# Fitting an antibody Fv to a Burkholderiales OmpA family protein

This site on an OmpA family protein from Burkholderiales posed a mixed chemical problem. Its strands carried acidic and basic side chains close together, while a neighbouring loop offered hydrophobic side chains and exposed backbone. A binder had to accommodate both surfaces at once.

Target sequence: MIVTPPTPVTPAPIPAPPPRFERVTLAATELFEFDRSDLRMPQPKLDEIAATLGRSTQNSNITISGHTDRLGSEAYNMKLSQRRADAVKNYLVSKGVSSGQLTTVARGESMPLVVCTNKNRAALIKCLEPNRRVEVEQIVIERRVQ

Starting Fv: VH: DVQLQESGPGLVKPSQSLSLTCSVTGYSITSDYDWNWIRQFPGNKLEWMGYIVYGGDAIYNPSLKNRVSITRDTSKNQFFLKLNSVTAEDTARYYCTRGRYFFGYWGQGTLVTVSA VL: DIVMTQSQKFMSTSVGDRVSITCKASQNVYSQVAWYQQKPGQSPKLLIYSASNRHTGVPDRFTGSGSGTDFTLTINNMKSEDLADYFCQQHLVLPLTFGAGTKLELK

A model of the two together, with the target as the first chain:
């Protein structure tokens, strides 16, 4: 054993891997007061998401989806889900995330996580709670240093 | 790495039920995502059949109405398709996939022929 | 149901060409469209999601564009390995629906 020879070639700078996160689901009750679209404060989960995403204009596109339960009209739920998605986007932008990196989508009641058929209305509302959410959808970020 | 593998009988008689298993390795079907069945007919047409959510609830394509059932066995990390009252029109290659909106992981598919 | 229409069933092309495959949604799907490649005897492979985001490992010559109802998958510098069927899929609402596919052939 004479040498522990590293390869002498200095490779091109390799960026730190971009942060990746899986789809993050944020319960409406954690984000908003009942039937509202103004964010509660503080929002440590959104702060963490903002930090993970960074503030650079990366080649990723992140979708913020608003979701409701099936109670109420479809039209009302589309508007509520849009407003809620927009509120989350606006917050992330205020924390330094590029606006062009974020797309909001209203999904209304169309993409449930749970299916509930309870006859008692209070039990039904409680059962449907997981559907009332905002999702910051996974976007696989692959970046290379220019 | 996440892998999905379909298994089940390749030949089913009309009016019987088609039953398939998707075995998943590298990721728990209870952790996240939707776990889907998608079929591809002769002539290449693709049809989303339904999914089971990581929480355990299933949601189906209305075009299949009451014929389809998707269930799972979390201890084996498997999910299942059952399609009742099959006809020759159900002849297709059946895929299991992972994804809620779009599908980054697919099994290799299994051909099921419905024939007397 | 949202119908996804790929009006060209076949497209002839040559190595090195720029190829554009189109897909039209029957209603506004914003940017919620994915594209898949399927080679003979293989499962579909995700290329593009959310209209323009390349999936991991997909070569830069594949680009997606469009919004609303009109979507395009473009292959720059066509290679022989790109001979395949290509499918669009909307991912806005259930049921998730696919186009009928476009087959690329060498001229």
């Amino acid at each position: 054993m004479i040498v522990t020879p590293p390869t002498p070639v200095t490779p091109a700078p390799i960026p730190a891997p971009p942060p990746r996160f899986e789809r993050v689901t944020l319960a409406a009750t954690e984000l908003f007061e009942f039937d509202r679209s103004d964010l509660r404060m503080p929002q440590p989960k959104l702060d963490e998401i903002a930090a993970t995403l960074g503030r650079s204009t990366q080649n990723s596109n992140i979708t913020i989806s608003g979701h409701t339960d099936r109670l109420g009209s479809e039209a009302y739920n589309m508007k509520l889900s849009q407003r809620r998605a927009d509120a989350v986007k606006n917050y992330l932008v205020s924390k330094g995330v590029s606006s062009g990196q974020l797309t909001t989508v209203a999904r209304g009641e169309s993409m449930p996580l749970v299916v509930c058929t309870n006859k008692n209305r209070a039990a039904l509302i409680k059962c449907l709670e997981p559907n009332r959410r905002v999702e910051v959808e996974q976007i696989v970020i692959e970046r290379r240093v220019q | 790495d996440v892998q999905l593998q379909e298994s089940g009988p390749g030949l089913v008689k009309p009016s019987q039920s088609l039953s398939l298993t998707c075995s998943v390795t590298g990721y728990s079907i209870t952790s996240d995502y939707d776990w889907n069945w998608i079929r591809q007919f002769p002539g290449n047409k693709l049809e989303w059949m339904g999914y089971i959510v990581y929480g355990g609830d299933a949601i189906y394509n209305p075009s299949l109405k009451n014929r389809v059932s998707i269930t799972r066995d979390t201890s084996k990390n498997q999910f299942f398709l059952k399609l009742n009252s099959v006809t020759a029109e159900d002849t297709a290659r059946y895929y299991c996939t992972r994804g809620r909106y779009f599908f980054g992981y697919w099994g290799q598919g299994t051909l099921v022929t419905v024939s007397a | 149901d949202i119908v996804m229409t790929q009006s060209q069933k076949f497209m002839s092309t040559s190595v090195g060409d720029r190829v554009s495959i189109t897909c039209k949604a029957s209603q506004n799907v914003y940017s919620q469209v994915a594209w898949y490649q399927q080679k003979p005897g293989q499962s579909p492979k995700l290329l593009i999601y959310s209209a323009s985001n390349r999936h991991t490992g997909v070569p830069d010559r594949f680009t997606g564009s469009g919004s609303g109802t009109d979507f395009t998958l473009t292959i720059n510098n066509m290679k022989s390995e790109d001979l395949a069927d290509y499918f669009c899929q909307q991912h806005l609402v259930l049921p998730l629906t696919f186009g009928a596919g476009t087959k690329l052939e060498l001229k």

All structures and outcomes here were computed predictions, untested by experiment. Numbering runs sequentially along each chain, without an antibody scheme, and residues lacking a heavy-chain or light-chain label belong to the target.

## Light-chain N53D/L94F

In the starting baseline, light-chain N53 in CDR-L2 hydrogen-bonded to the backbone of target N61, and light-chain L94 in CDR-L3 rested against M111. The predicted binding verdict on N53D/L94F: greatly worsened.

The mutant could not be placed reliably on the target. Aspartate lacks asparagine's side-chain donor and phenylalanine needs more room than leucine, so either could have been responsible.

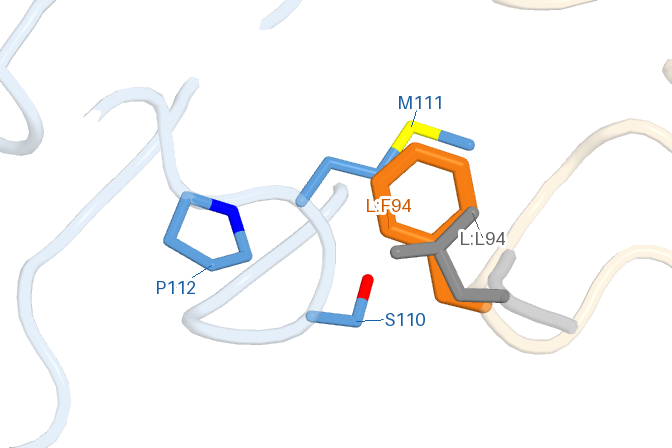
Light-chain L94F beside target S110, M111 and P112, with the old side chain gray, the new one orange and target residues blue. Here and below, any dashes link polar atoms that lie close in one sampled model; the text follows the consensus of the predictions, so the two can differ.

## Heavy-chain R100M and light-chain S50M

Heavy-chain R100 in CDR-H3 formed a salt bridge with target E135 but sat near the like charges of R23 and R133. Light-chain S50 in CDR-L2 grazed T63. In this model, the pair appeared to leave the Fv far worse at binding.

No dependable complex emerged. Losing the salt bridge without a polar replacement may have hurt, as may the extra bulk near T63.

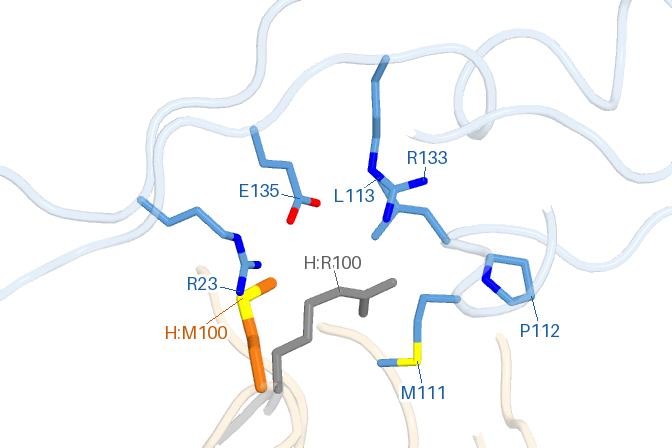
Heavy-chain R100M, overlaid on the baseline pose, near target R23, R133 and E135.

## Heavy-chain Y101E and light-chain Q32D/S50R/L92F

Heavy-chain Y101 in CDR-H3 hydrogen-bonded to target H67 and E135 and lay against R107, M111 and E137. Light-chain Q32 and the backbone of light-chain L92 bonded to R107, while light-chain S50 skimmed T63. This mutant probably bound far worse, going by the prediction.

Its placement was uncertain. I suspect the glutamate, which replaced an aromatic ring beside two target acids, but no mutation was isolated.

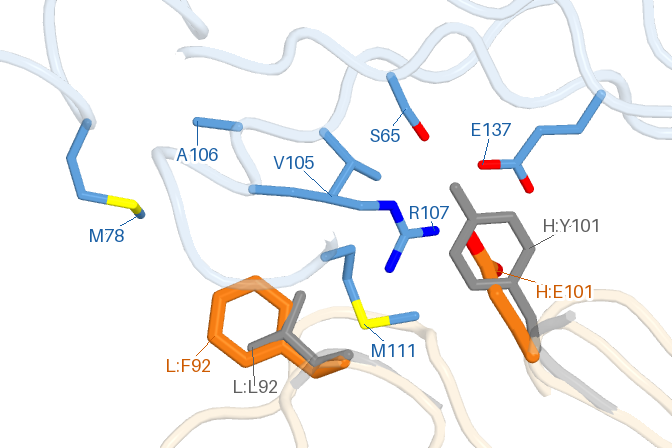
Heavy-chain Y101E and light-chain L92F, overlaid on the baseline pose, near target V105, R107, M111 and E137.

## Heavy-chain D34Q/I59V/G99M/R100N

Heavy-chain D34 in CDR-H1 and G99 in CDR-H3 had no steady contacts. Heavy-chain I59 in CDR-H2 touched target P112 and V115, and heavy-chain R100 still sat among mixed charges. The way I read the prediction, this was a gain for binding, and it became the baseline.

The pose shifted. Heavy-chain N100 hydrogen-bonded to target E137, heavy-chain Q34 and M99 brushed target R23, and heavy-chain V59 kept only P112. Heavy-chain Y51 gained a bond to the P112 backbone. Relieving repulsion while staying polar, which methionine could not do, may have helped, though the credit belonged to the whole set.

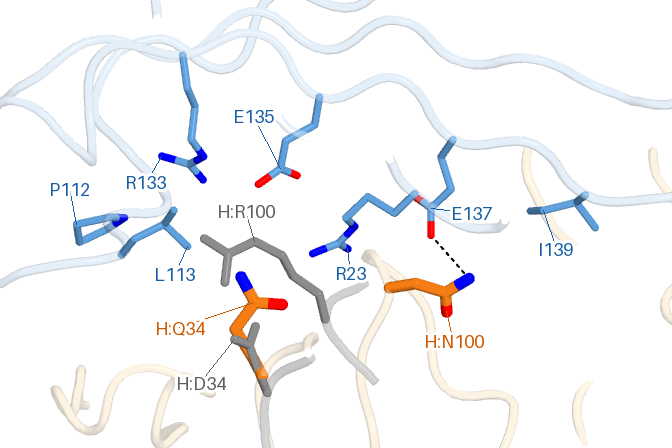
Heavy-chain R100N/D34Q near target R23, L113, R133, E135 and E137.

## Heavy-chain D32N/V53T

Heavy-chain D32 in CDR-H1 made a salt bridge with target R23, and heavy-chain V53 in CDR-H2 leaned on L113. D32N/V53T strengthened predicted binding and was carried forward.

Heavy-chain N32 now hydrogen-bonded to the R23 backbone, and heavy-chain T53 to the L113 backbone, each also packing against its partner. Both mutations roughly preserved shape while adding a donor, which plausibly outweighed the lost salt bridge.

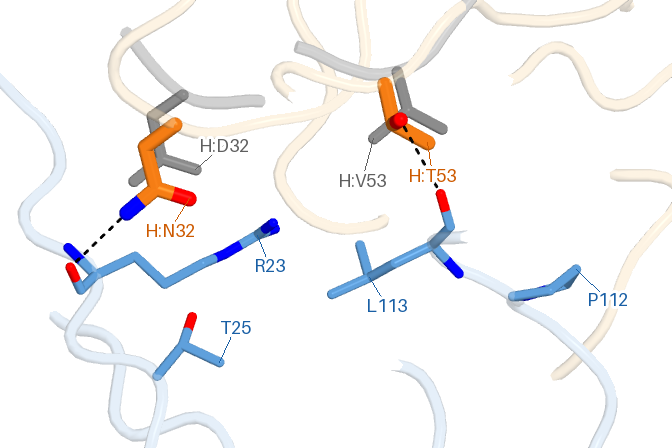
Heavy-chain D32N/V53T with target R23, T25, P112 and L113.

## Light-chain V93I/L94I

In CDR-L3, light-chain V93 touched target S110, while light-chain L94 contacted S110 and M111 and bonded to S110 through its own backbone. Bearing V93I/L94I, the Fv was predicted to bind much less strongly.

Light-chain I93 still reached S110, but light-chain I94 retained only M111. Branching closer to the backbone may have disturbed the hydrogen bond, although that small change hardly explained so large a drop.

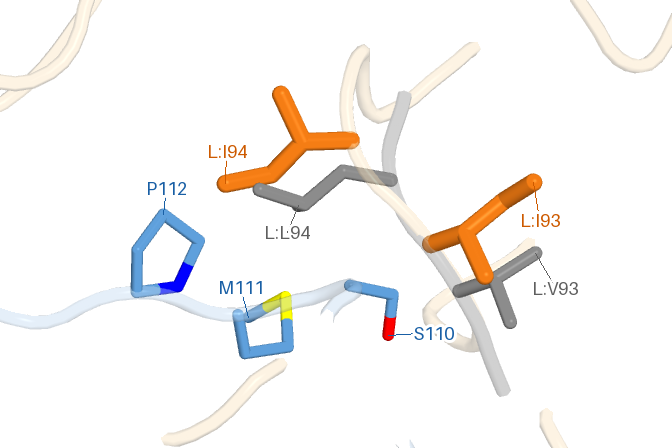
Light-chain V93I/L94I against target S110, M111 and P112.

## Heavy-chain F102L and light-chain Y49K

Heavy-chain F102 in CDR-H3 and light-chain Y49 in the framework both pressed against target I139. The computed verdict on the pair: binding worsened sharply.

The model found no convincing arrangement. Removing both rings and putting a charge beside isoleucine probably spoiled a hydrophobic patch.

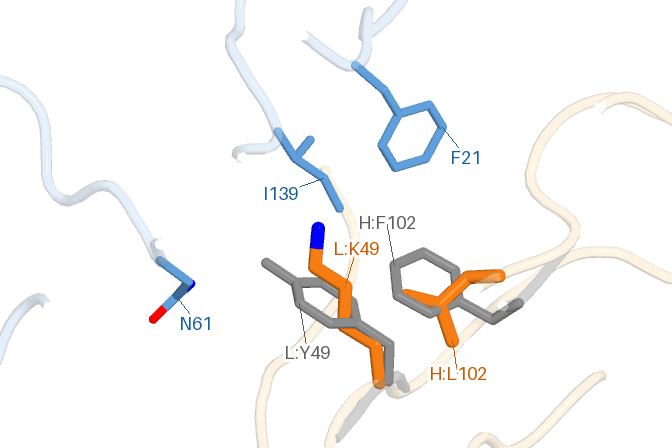
Light-chain Y49K and heavy-chain F102L, overlaid on the baseline pose, near target F21, N61 and I139.

## Heavy-chain D57S/G104D

Heavy-chain D57 in CDR-H2 touched target V114 and hydrogen-bonded to the V115 backbone. Heavy-chain G104 in CDR-H3 had no lasting contact. In this model, D57S/G104D appeared to leave the Fv better at binding, so it became the baseline.

Heavy-chain S57 kept V114 but lost the bond, and heavy-chain D104 found no steady partner. Elsewhere, heavy-chain N32 gained a bond to E22, heavy-chain F102 moved from I139 to Q138, and light-chain Y49 also left I139. The mutated residues' own contacts did not explain the gain, which may have been indirect.

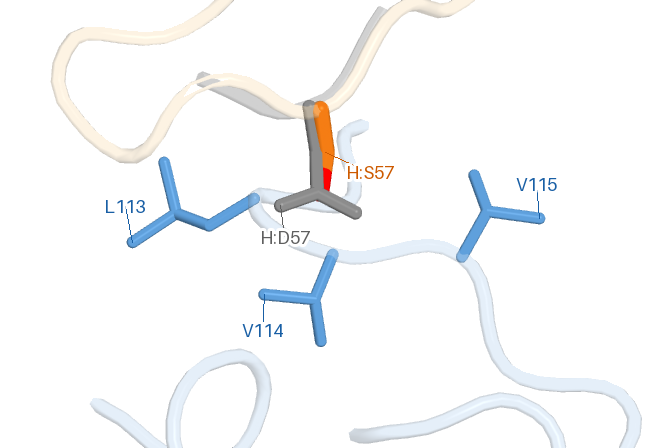
Heavy-chain D57S beside target L113, V114 and V115.

## Heavy-chain T53A/S57R/Y101W and light-chain L94V

Heavy-chain T53 bonded to the target's L113 backbone, heavy-chain S57 touched V114, heavy-chain Y101 bonded to H67 and E135, and light-chain L94 held S110 and M111. The mutant probably bound far worse, according to the model.

No trustworthy pose remained. Losing the threonine and tyrosine hydroxyls while adding bulk could have disrupted several contacts at once.

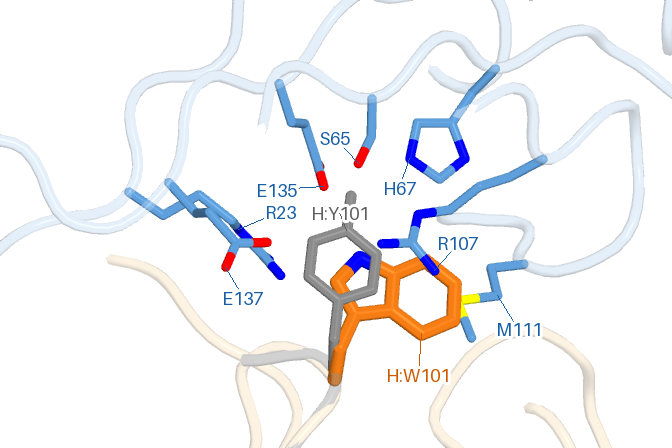
Heavy-chain Y101W, overlaid on the baseline pose, among target H67, R107, M111 and E135.

## Heavy-chain S57R/F102L

Heavy-chain S57 sat against target V114, and heavy-chain F102 against Q138. As I see it, S57R/F102L was a large loss for predicted binding.

The complex could not be modelled with confidence. Arginine may have crowded the hydrophobic loop, or leucine may have supplied too little surface. Both had appeared in earlier losing mutants, but never alone.

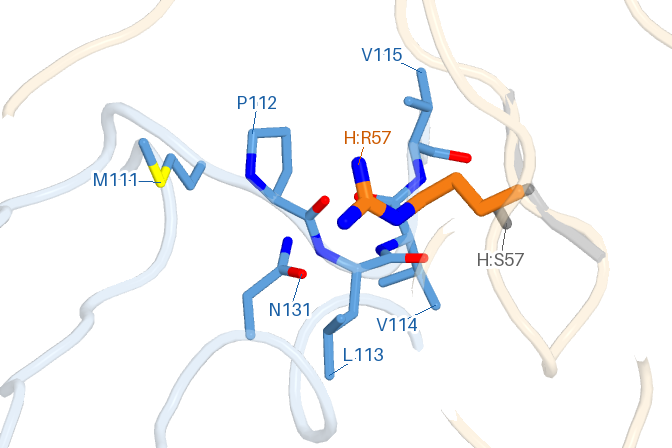
Heavy-chain S57R, overlaid on the baseline pose, near target L113, V114, V115 and N131.

## Heavy-chain S57T and light-chain L94F

Heavy-chain S57 met the target loop at V114, and light-chain L94 met it at S110 and M111. Together, the mutations weakened modelled binding.

Heavy-chain T57 gained a bond to the L113 backbone and contacted L113 through V115. However, light-chain F94 lost the S110 bond and only grazed its partners, while heavy-chain V59, heavy-chain M99 and light-chain V93 lost their packing against the loop. A poorly fitting phenylalanine seemed the likelier cause, though it was not isolated.

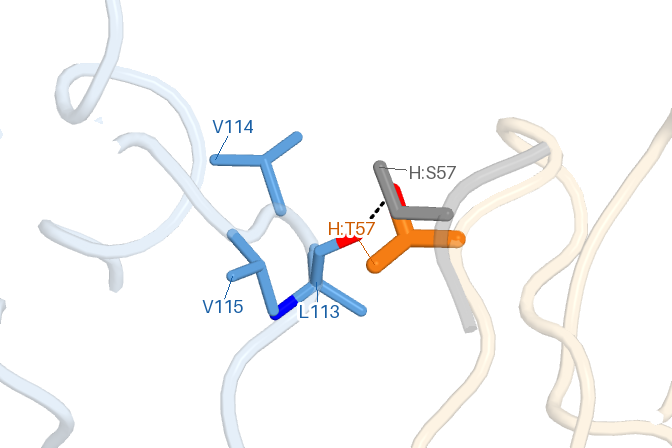
Heavy-chain S57T alongside target L113, V114 and V115.

## Heavy-chain Y51I/F102S

Heavy-chain Y51 in CDR-H2 hydrogen-bonded to the target's P112 backbone, and heavy-chain F102 lay against Q138. Bearing Y51I/F102S, the Fv was expected to bind far less strongly.

Its position on the target was unresolved. Isoleucine offers no side-chain hydrogen bond and serine little packing surface, so both losses plausibly mattered.

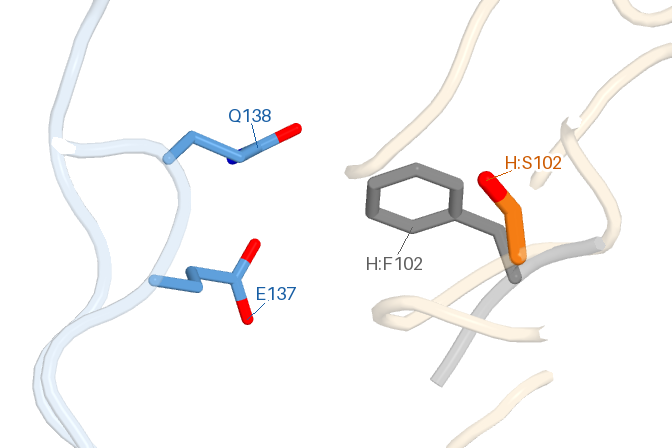
Heavy-chain F102S, overlaid on the baseline pose, by target E137 and Q138.

## Heavy-chain Y101L and light-chain Y49L/T56L/L94S

Heavy-chain Y101 bonded to target H67 and E135, light-chain Y49 to Q138, and light-chain L94 to S110. Light-chain T56 in CDR-L2 just reached F21. The predicted binding verdict: about steady, with the baseline retained.

In a shifted pose, heavy-chain L101 contacted T63 and E137, and light-chain S94 touched S110. Light-chain L49 met N61, I139 and I141, light-chain L56 met V140, and light-chain R54 made a backbone-to-backbone bond with E142. These contacts apparently offset the losses, which included bonds from heavy-chain N32 and Y33 to target E22.

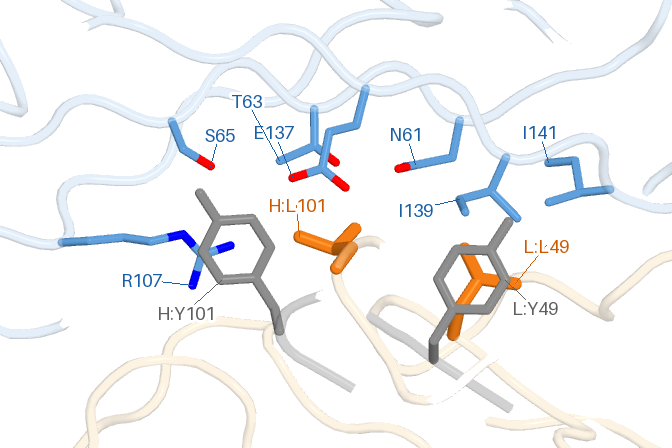
Heavy-chain Y101L and light-chain Y49L with target N61, T63, E137, I139 and I141.

## Heavy-chain Y27W and light-chain Y49P

Heavy-chain Y27 in CDR-H1 touched and hydrogen-bonded to target E22, as light-chain Y49 did with Q138. In this model, the pair appeared to leave the Fv worse at binding.

Heavy-chain W27 only skimmed R20 and E22, and light-chain P49 had no steady contact. Heavy-chain N32 and Y33 also lost their bonds to target E22. A new bond from heavy-chain N100 to R23 seemingly could not compensate.

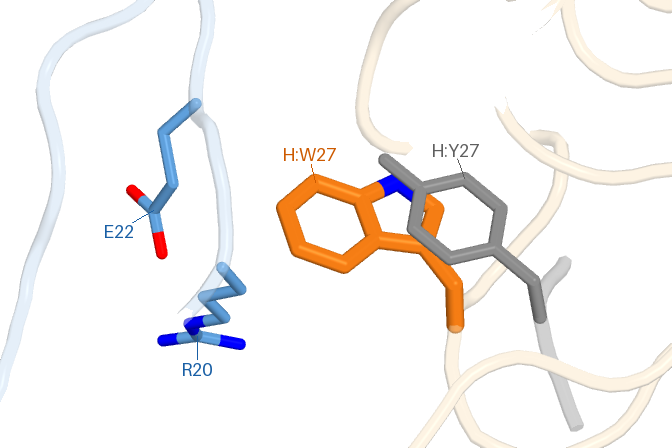
Heavy-chain Y27W near target R20 and E22.

## What the predictions favored

The best design carried heavy-chain D32N/D34Q/V53T/D57S/I59V/G99M/R100N/G104D and the original light chain. It had a confidently modelled interface and was predicted to bind far better than the start.

Final Fv: VH: DVQLQESGPGLVKPSQSLSLTCSVTGYSITSNYQWNWIRQFPGNKLEWMGYITYGGSAVYNPSLKNRVSITRDTSKNQFFLKLNSVTAEDTARYYCTRMNYFFDYWGQGTLVTVSA VL: DIVMTQSQKFMSTSVGDRVSITCKASQNVYSQVAWYQQKPGQSPKLLIYSASNRHTGVPDRFTGSGSGTDFTLTINNMKSEDLADYFCQQHLVLPLTFGAGTKLELK

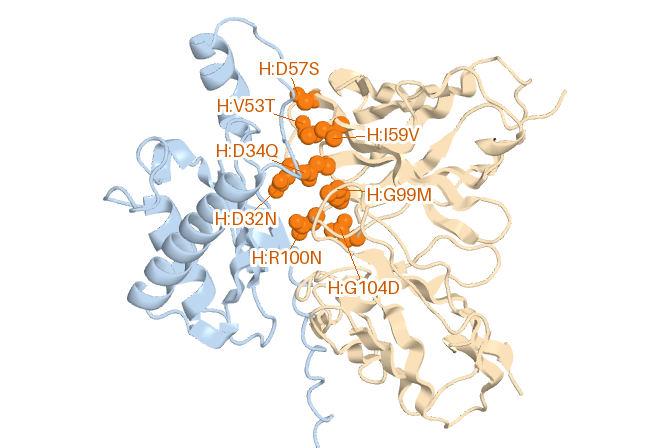
The final complex, with the target pale blue, the binder pale orange and side chains that differ from the start as orange spheres.

Around target E22 and R23, the predictions favored neutral polar side chains: tyrosines at heavy-chain 27 and 33, and amides at heavy-chain 32, 34 and 100. Along the loop from S110 to V115, they favored backbone-binding hydroxyls at heavy-chain 51 and 53, a small residue at heavy-chain 57, and hydrophobic contact from heavy-chain V59, heavy-chain M99 and light-chain L94.

Heavy-chain Y101 linked target H67 and E135, light-chain Q32 and the CDR-L3 backbone held R107, and the rings of heavy-chain F102 and light-chain Y49 covered Q138.

The predictions argued against new charges at the interface and against giving up heavy-chain F102. Replacing heavy-chain Y101, light-chain Y49 or light-chain L94 broke even only when a shifted pose supplied other contacts. Because every mutant combined mutations, these preferences at single positions remained inferences.